Designing a minibinder against DNA polymerase III PolC-type

The target is DNA polymerase III PolC-type from Propionibacteriaceae, possibly a single domain of it.

Target sequence: MTTFTAIDFETANRERASACSIAAVTMDEEGRVIEEKAHLLHPPAGKDSFHPMNISIHGILPVEVADAPGWEDVVDEYLEMIGDGPVVAHNMAFDFSVWNALAATLGTPTLDGPRLCTYRTAQRLLGWQRGTMKLDQVFRHYFPGETFSHHRADADALACARILVAEIADAGVTLDWLVDAMALPARKAAVR

Starting binder sequence: MPYFKNEKELLDYFGDSDIEALYKIYKENGGTLTEEDKAKFPEFDEDFKDYLIYEMEEIFENR

Predicted structure:
């Protein structure tokens, strides 16, 4: 069974490692949800202040994460859920930067498998224009008349997963083809 | 992910002179950055620079 896992982070402030929410959805090429997982997170020490801009977007308050696990407590559950499959996000550059910053700050495992970006697929494979590819814009295109609780990690991860399936169908390709053709470049190792 | 209506909101949010310089180059190029331009900011990883370009593109198209 060919599956992928869509992820979404929310952050507390401008620091890339300030993750305060994570969600993931594993889905097959036909759009069937295989597994869903979500956690509020207590951001790492020194990166746990909450910026008003971030609160206004996702609605998560400091009190809600005061007793939440840290990323180091749950990352292995997400890695198990992902397995060998590709990981997807809408604007994967953001979510991968968060993952990398968490790994650097906490010493947690890196994300080493193939990565896809529903924004880049829309732009580079399907020819969408700049300014038309935000998550809610792409979602509304493929699922007119539907809504989702945008800026909640769980809703955004599910929306991203559904969008990937729609983009694959729109382009007339398979998930395996997309991984081979459009997986993002491997993370550059730190060079001494 | 934060949401920026305009350049001022983005720059105020980050409060970072290197991000301001990167955005200036983006505007001077008419809404793009080359690999050479991105290489001028080695303190930012490539994924973070790609994220910043996404935010600048969204603002640029709505200007």
């Amino acid at each position: 069974m060919t599956t992928f896992t869509a992820i979404d982070f929310e952050t507390a402030n401008r620091e890339r490692a300030s993750a305060c929410s994570i969600a993931a959805v594993t889905m097959d090429e036909e759009g069937r949800v295989i597994e869903e997982k979500a956690h509020l997170l207590h951001p790492p020490a020194g990166k746990d202040s909450f910026h008003p801009m971030n609160i206004s977007i996702h609605g998560i308050l400091p009190v809600e994460v005061a007793d939440a696990p840290g990323w180091e407590d749950v990352v292995d559950e997400y890695l198990e859920m992902i397995g060998d499959g590709p990981v997807v996000a809408h604007n994967m550059a953001f979510d991968f930067s968060v993952w990398n910053a968490l790994a650097a700050t906490l010493g947690t495992p890196t994300l080493d498998g193939p990565r896809l970006c529903t924004y880049r697929t829309a732009q580079r494979l399907l020819g969408w224009q700049r300014g038309t590819m935000k998550l809610d814009q792409v979602f509304r295109h493929y699922f007119p008349g539907e809504t989702f609780s945008h800026h909640r990690a769980d809703a955004d991860a599910l929306a991203c997963a559904r969008i990937l399936v729609a983009e694959i169908a729109d382009a007339g390709v398979t998930l395996d083809w997309l991984v081979d053709a459009m997986a993002l470049p491997a993370r550059k190792a730190a060079v001494r | 992910m934060p949401y920026f209506k305009n350049e001022k909101e983005l720059l105020d949010y980050f409060g970072d002179s290197d991000i301001e310089a990167l955005y200036k180059i983006y505007k001077e190029n008419g809404g793009t950055l080359t690999e050479e331009d991105k290489a001028k900011f080695p303190e930012f990883d490539e994924d973070f620079k790609d994220y910043l370009i996404y935010e600048m593109e969204e603002i640029f198209e709505n200007r």

All structures here are computed, and every binding effect is a prediction drawn from them rather than a measurement.

Do p.Tyr3Leu, p.Tyr13Asp and p.Glu61Tyr together give the binder better affinity? No, predicted affinity is far poorer, with no reliable bound arrangement. In the parent sequence, loop residue Tyr3 touches target Ile57 and Lys134, and Glu61 in helix 4 meets target Arg130. Tyr13, in helix 1, lies against target Arg14, His51, Met53 and Asn54, hydrogen-bonding to Asn54 and the Asn13 and Arg14 backbone. Losing that ring is a plausible, unisolated cause.

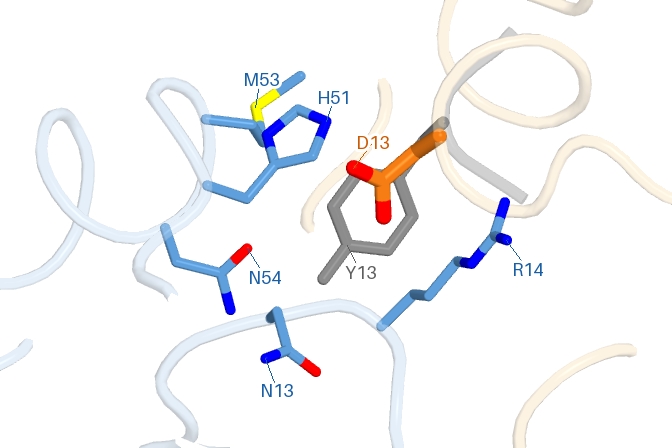
p.Tyr13Asp overlaid on the earlier pose near Arg14 and Asn54, with the old side chain gray, the new orange and target residues blue. Throughout, dashed lines are the polar contacts of just the one model drawn; the text counts only contacts that most of the models share.

Could p.Glu61Ser boost binding? No, predicted binding stays level. Serine still touches target Arg130, suggesting that this contact needs no negative charge.

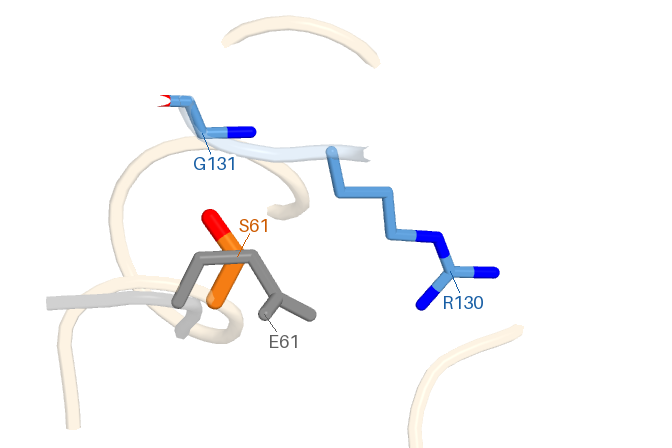
p.Glu61Ser beside target Arg130 and Gly131.

What affinity change is expected for p.Glu57His? None to speak of. This helix 4 position gives up target Arg130 and only grazes Tyr119, while binder Glu58 picks up target Thr132, perhaps compensating.

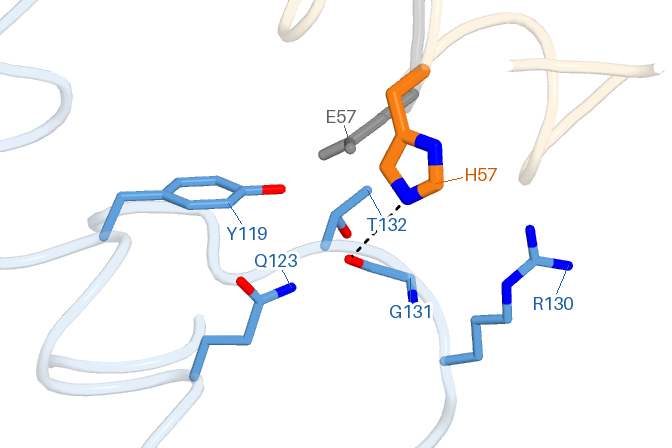
p.Glu57His near target Tyr119 and Arg130.

How do p.Met1Phe, p.Gly15Leu and p.Tyr54Arg affect binding? Predicted binding suffers badly, and no dependable complex emerges. Originally, terminal Met1 contacts target Glu10 and Phe94, loop residue Gly15 skims target Arg14, and Tyr54 in helix 4 rests on target Asn91 and Tyr119. Added bulk or positive charge could be responsible.

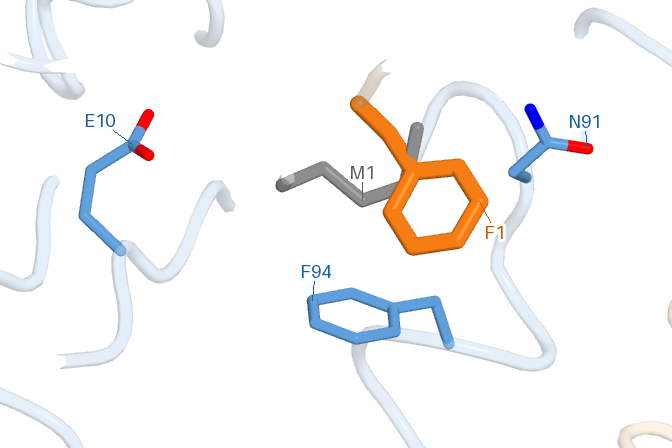
p.Met1Phe with target Glu10, Asn91 and Phe94.

Is binding diminished in the p.Phe60Tyr variant? No, it is predicted to be undiminished. Phe60 in helix 4 only brushes target Arg130 and tyrosine makes no lasting contact, so little seems at stake.

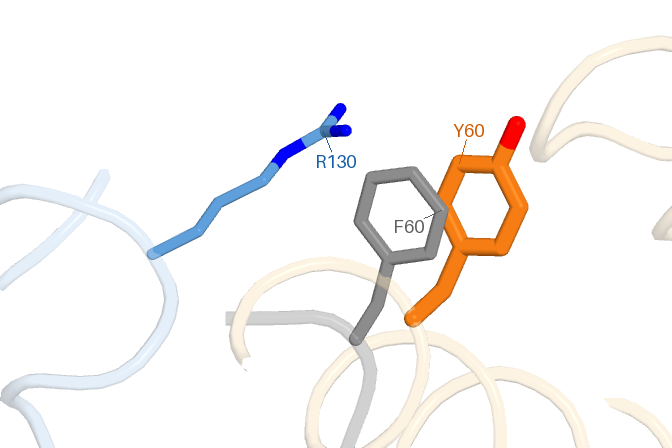
p.Phe60Tyr near target Arg130.

With p.Glu9Trp, p.Tyr13Asn, p.Asp45His and p.Glu57Arg, would the binder hold on more firmly? No, far less firmly in the prediction, which finds no convincing placement. Tyr13's ring goes again, as does the salt bridge from loop residue Asp45 to target Arg16. Position 57 turns positive where it faced target Arg130, and helix 1 position 9 grows bulky near target Met53. Any of these could contribute.

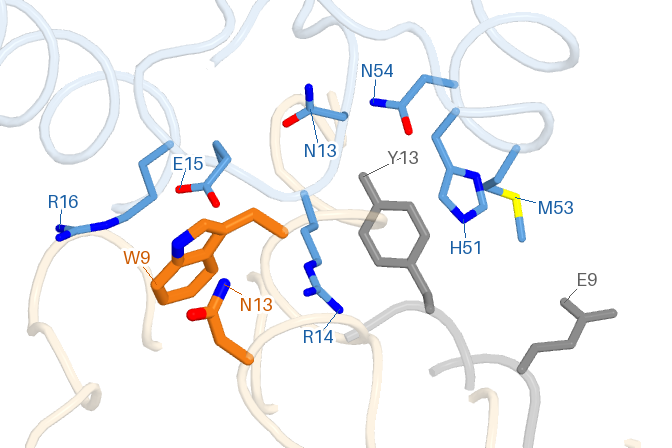
p.Tyr13Asn and p.Glu9Trp overlaid on the earlier pose near target Arg14, His51 and Met53.

Does p.Tyr51Leu improve on the parent sequence's affinity? No, predicted affinity is far poorer, and the binder's position becomes uncertain. Tyr51 in helix 4 lies against target Ala93 and Phe94. This lone change suggests that leucine, although hydrophobic, cannot replace the broad aromatic side chain.

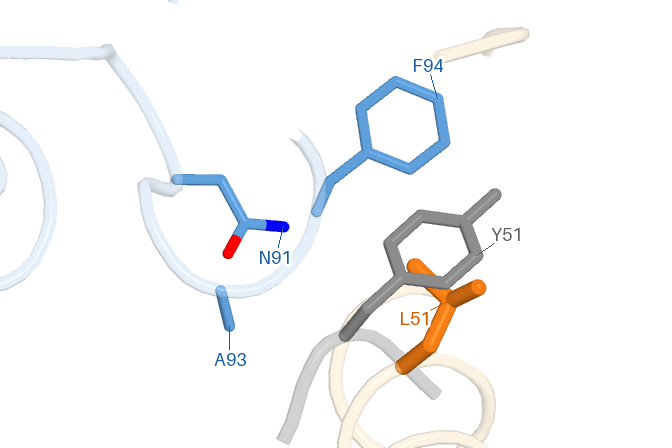
p.Tyr51Leu beside target Ala93 and Phe94.

Could p.Asp45Gln, p.Phe48Tyr and p.Glu58Gln strengthen binding? No, modelled binding stays level. Gln45 replaces the salt bridge to target Arg16 with a hydrogen bond, and Tyr48 in helix 4 preserves ring contact with that arginine. Gln58 retains the hydrogen bond to target Tyr119 but leaves Lys134. Similar interactions apparently suffice.

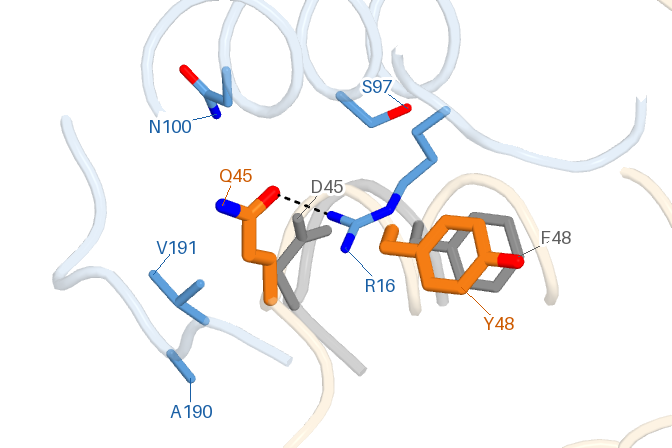
p.Asp45Gln and p.Phe48Tyr around target Arg16.

What is the expected affinity change for p.Glu9Gln, p.Asp50Glu and p.Glu58Gln? An increase, and this variant becomes the parent sequence. Gln9 settles against target Met53, perhaps suiting that nonpolar neighbour better without a charge. In helix 4, the longer Glu50 keeps the salt bridge to target Arg120 and reaches Ala93, while Gln58 maintains contact with target Tyr119 and Lys134. Binder Tyr26 gains a hydrogen bond to target Arg130, although binder Asp47 and Tyr51 lose target Arg115 and Ala93, respectively. No single change can claim the gain.

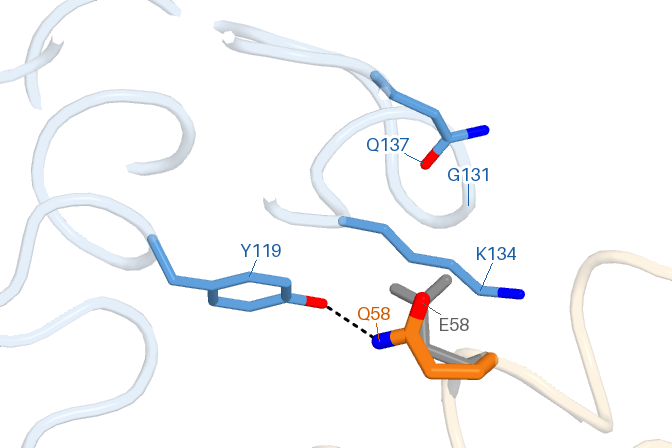
p.Glu58Gln near target Tyr119 and Lys134.

What effect does p.Tyr54Ile have? A favourable one: predicted binding improves, and the change is kept. Isoleucine retains target Asn91 and Tyr119 and adds Arg120. Binder Asp47 and Tyr51 recover their lost contacts, and Glu57 meets target Tyr119. The compact, branched side chain may seat helix 4 better, outweighing hydrogen bonds lost from binder Tyr3, Tyr26 and Gln58.

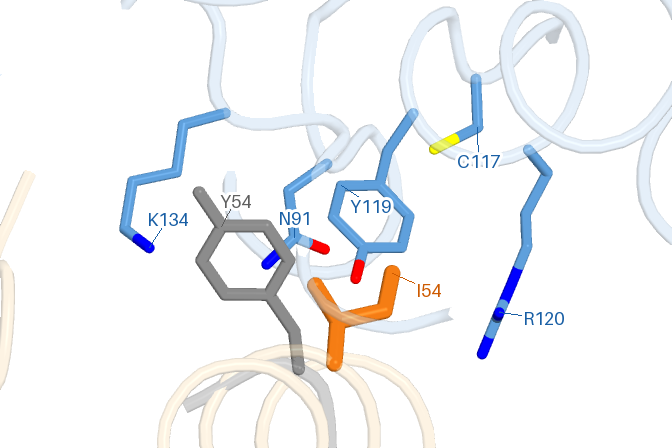
p.Tyr54Ile among target Asn91, Tyr119 and Arg120.

Is binding weakened by p.Met1Gln? No, it is predicted to be about the same. Glutamine keeps the backbone hydrogen bond to target Glu10 and the contact with Phe94, adding hydrogen bonds to target Asp95 and the His90 backbone. The contacts do not explain why no gain follows.

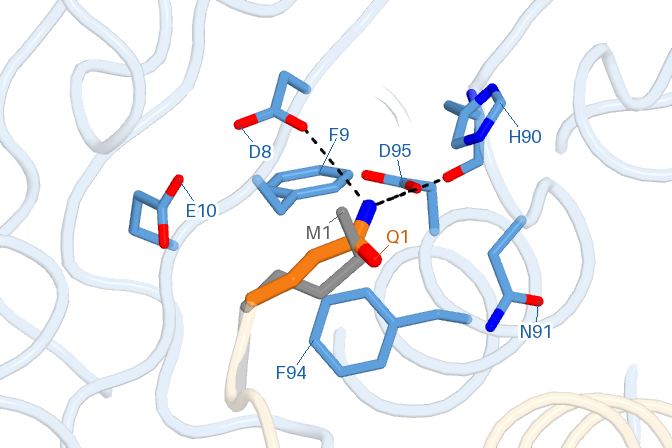
p.Met1Gln with target Glu10, His90, Phe94 and Asp95.

Would p.Phe4Tyr, p.Glu50Asp, p.Ile54Val and p.Glu57Asp tighten the binder's grip? No, the predicted grip is looser. Loop residue Tyr4 still touches target Met53, but the other changes shorten helix 4 side chains. Asp50 loses the salt bridge to target Arg120, and Val54 no longer reaches that arginine. Asp57 forfeits the hydrogen bond to target Tyr119 and the salt bridges to Arg120 and Arg130 that Glu57 now makes. Reach appears to matter here.

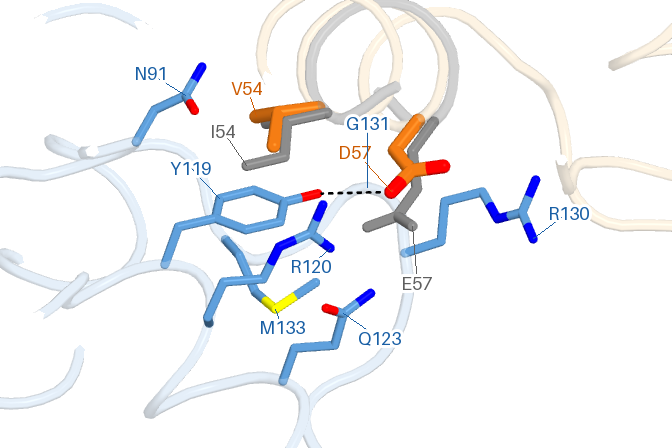
p.Glu57Asp and p.Ile54Val near target Tyr119, Arg120 and Arg130.

Do p.Tyr13Trp, p.Glu50Trp and p.Glu61Ala yield better affinity? No, computed affinity is far poorer. Trp13 covers much the same target patch without tyrosine's hydrogen bonds. Trp50 adds target Cys117 but cannot form the Arg120 salt bridge, and Ala61 drops the one Glu61 now makes to target Arg130. Bulk seems a poor substitute for these polar pairings collectively.

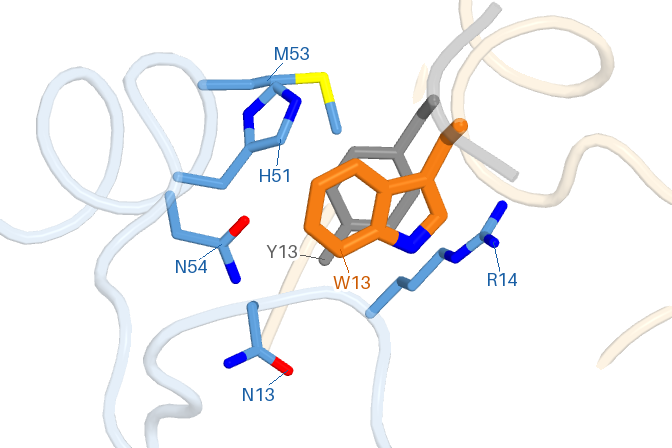
p.Tyr13Trp among target Arg14, His51, Met53 and Asn54.

Could p.Met1Gln, p.Pro2Ile and p.Tyr3Asp boost binding? Yes, predicted binding rises, giving a new parent sequence. In this terminal loop, Gln1 hydrogen-bonds to the target His90 backbone, Ile2 lies on target Met53 and Asn54 where proline touched Phe94, and Asp3 turns contact with target Lys134 into a salt bridge. Binder Phe4 leaves Met53, while Tyr26 and Glu57 gain hydrogen bonds to target Arg130 and Gln123, respectively. Since p.Met1Gln alone is neutral, the gain probably needs at least one of its neighbours.

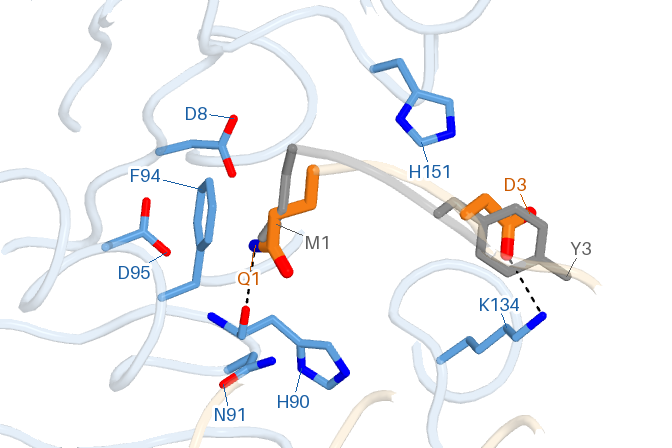
p.Met1Gln and p.Tyr3Asp near target His90, Phe94 and Lys134.

What affinity change is expected from p.Asp47Glu, p.Glu57Gln, p.Gln58Asn and p.Asn62Arg, all in helix 4? A large decrease. Glu47 keeps target Phe96 but loses Ser97, and Gln57 retains only target Gln123, giving up the Arg120 salt bridge. Asn58 still meets target Tyr119 and Lys134, but Arg62 brings positive charge near that lysine. Binder Tyr26, Gly31 and Glu61 also lose polar links to target Arg130. A poorer charge match is a reasonable explanation.

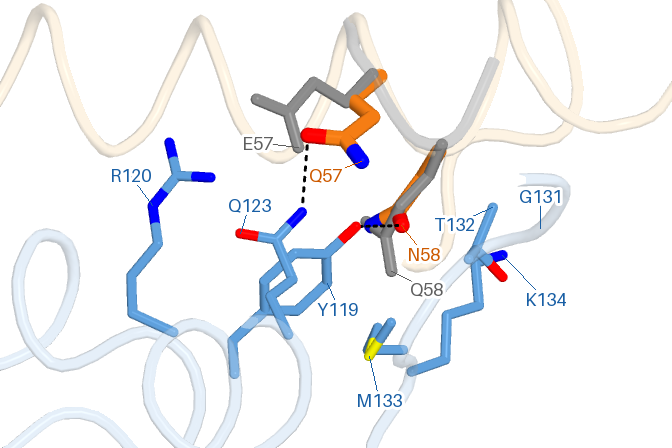
p.Glu57Gln and p.Gln58Asn near target Tyr119, Gln123 and Lys134.

How is binding affected by p.Gln1Met, p.Ile2Pro, p.Ile54Tyr and p.Gln58Glu? Very unfavourably, according to the prediction. These changes restore starting residues: Met1 loses the hydrogen bond to target His90, Pro2 leaves target Asn54, and Tyr54 leaves target Arg120. Glu58 regains a hydrogen bond to target Tyr119, but binder Glu57 loses its links to target Arg120 and Gln123. The result fits the earlier advantage of isoleucine at 54 without isolating it.

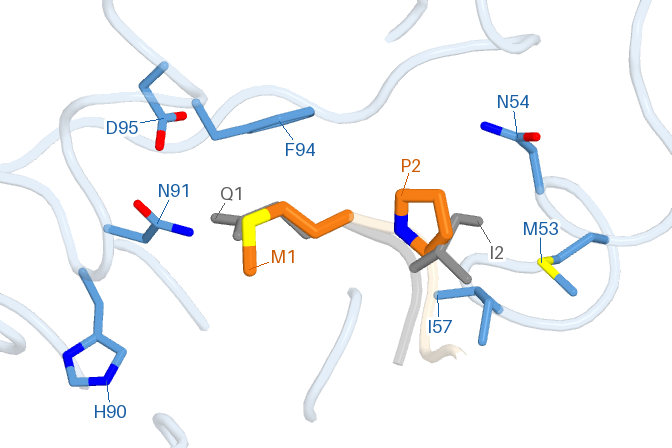
p.Gln1Met and p.Ile2Pro near target Met53, Asn54, His90 and Phe94.

Is binding diminished by p.Ile53Thr, p.Met56Phe, p.Phe60Tyr and p.Glu61Ala? No, it is predicted to be enhanced, and these helix 4 changes are kept. Position 53 still only grazes target Arg120, and positions 56 and 60 make no persistent target contact. Ala61 touches target Arg130 but loses the salt bridge and its contact with Gly131. The contacts leave this improvement unexplained.

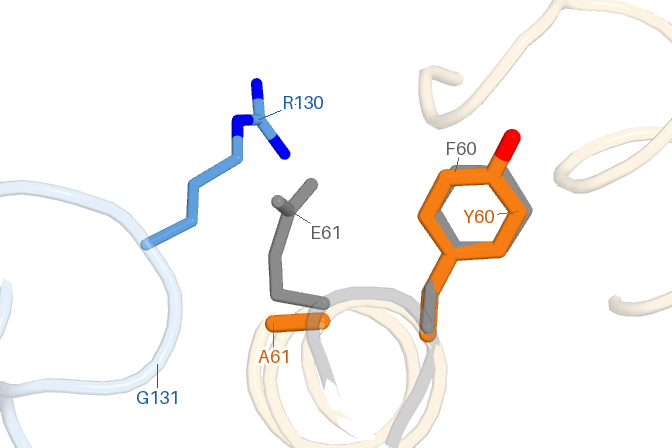
p.Glu61Ala and p.Phe60Tyr near target Arg130 and Gly131.

This last variant is the best overall, with a confidently modelled interface and far better predicted binding than the starting design.

Final binder sequence: QIDFKNEKQLLDYFGDSDIEALYKIYKENGGTLTEEDKAKFPEFDEDFKEYLTIEFEQIYANR

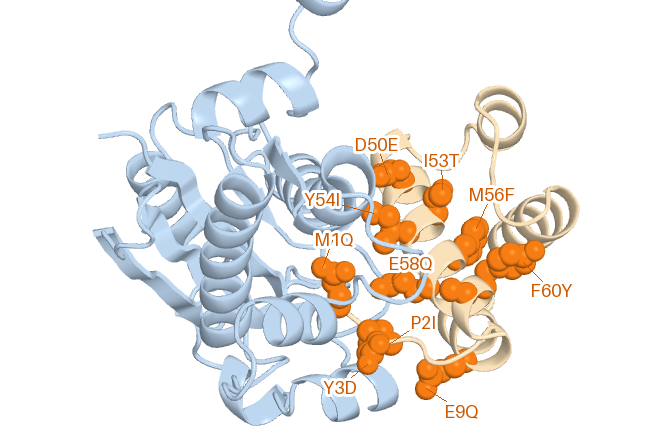
The final complex, with the target pale blue, the binder pale orange and side chains that differ from the start as orange spheres.

The predictions favor tyrosine at binder position 51, against target Ala93 and Phe94, and compact, hydrophobic isoleucine at 54, among target Asn91, Tyr119 and Arg120. Single changes support both preferences. Combined changes point to hydrogen-bonding Tyr13 beside target Arg14 and Asn54, and to long acidic side chains at 50 and 57 facing the target's arginines. They also favor a terminal loop with polar Gln1 near target His90, hydrophobic Ile2 on target Met53 and acidic Asp3 at target Lys134, along with neutral glutamines at 9 and 58.

Binder positions 45, 48 and 60 appear to tolerate similar residues, and 61 can be small. The predictions argue against leucine at 51 and, less directly, against replacing Tyr13, shortening the side chains at 50, 54 and 57 together, or placing positive charge near target Arg120, Arg130 and Lys134.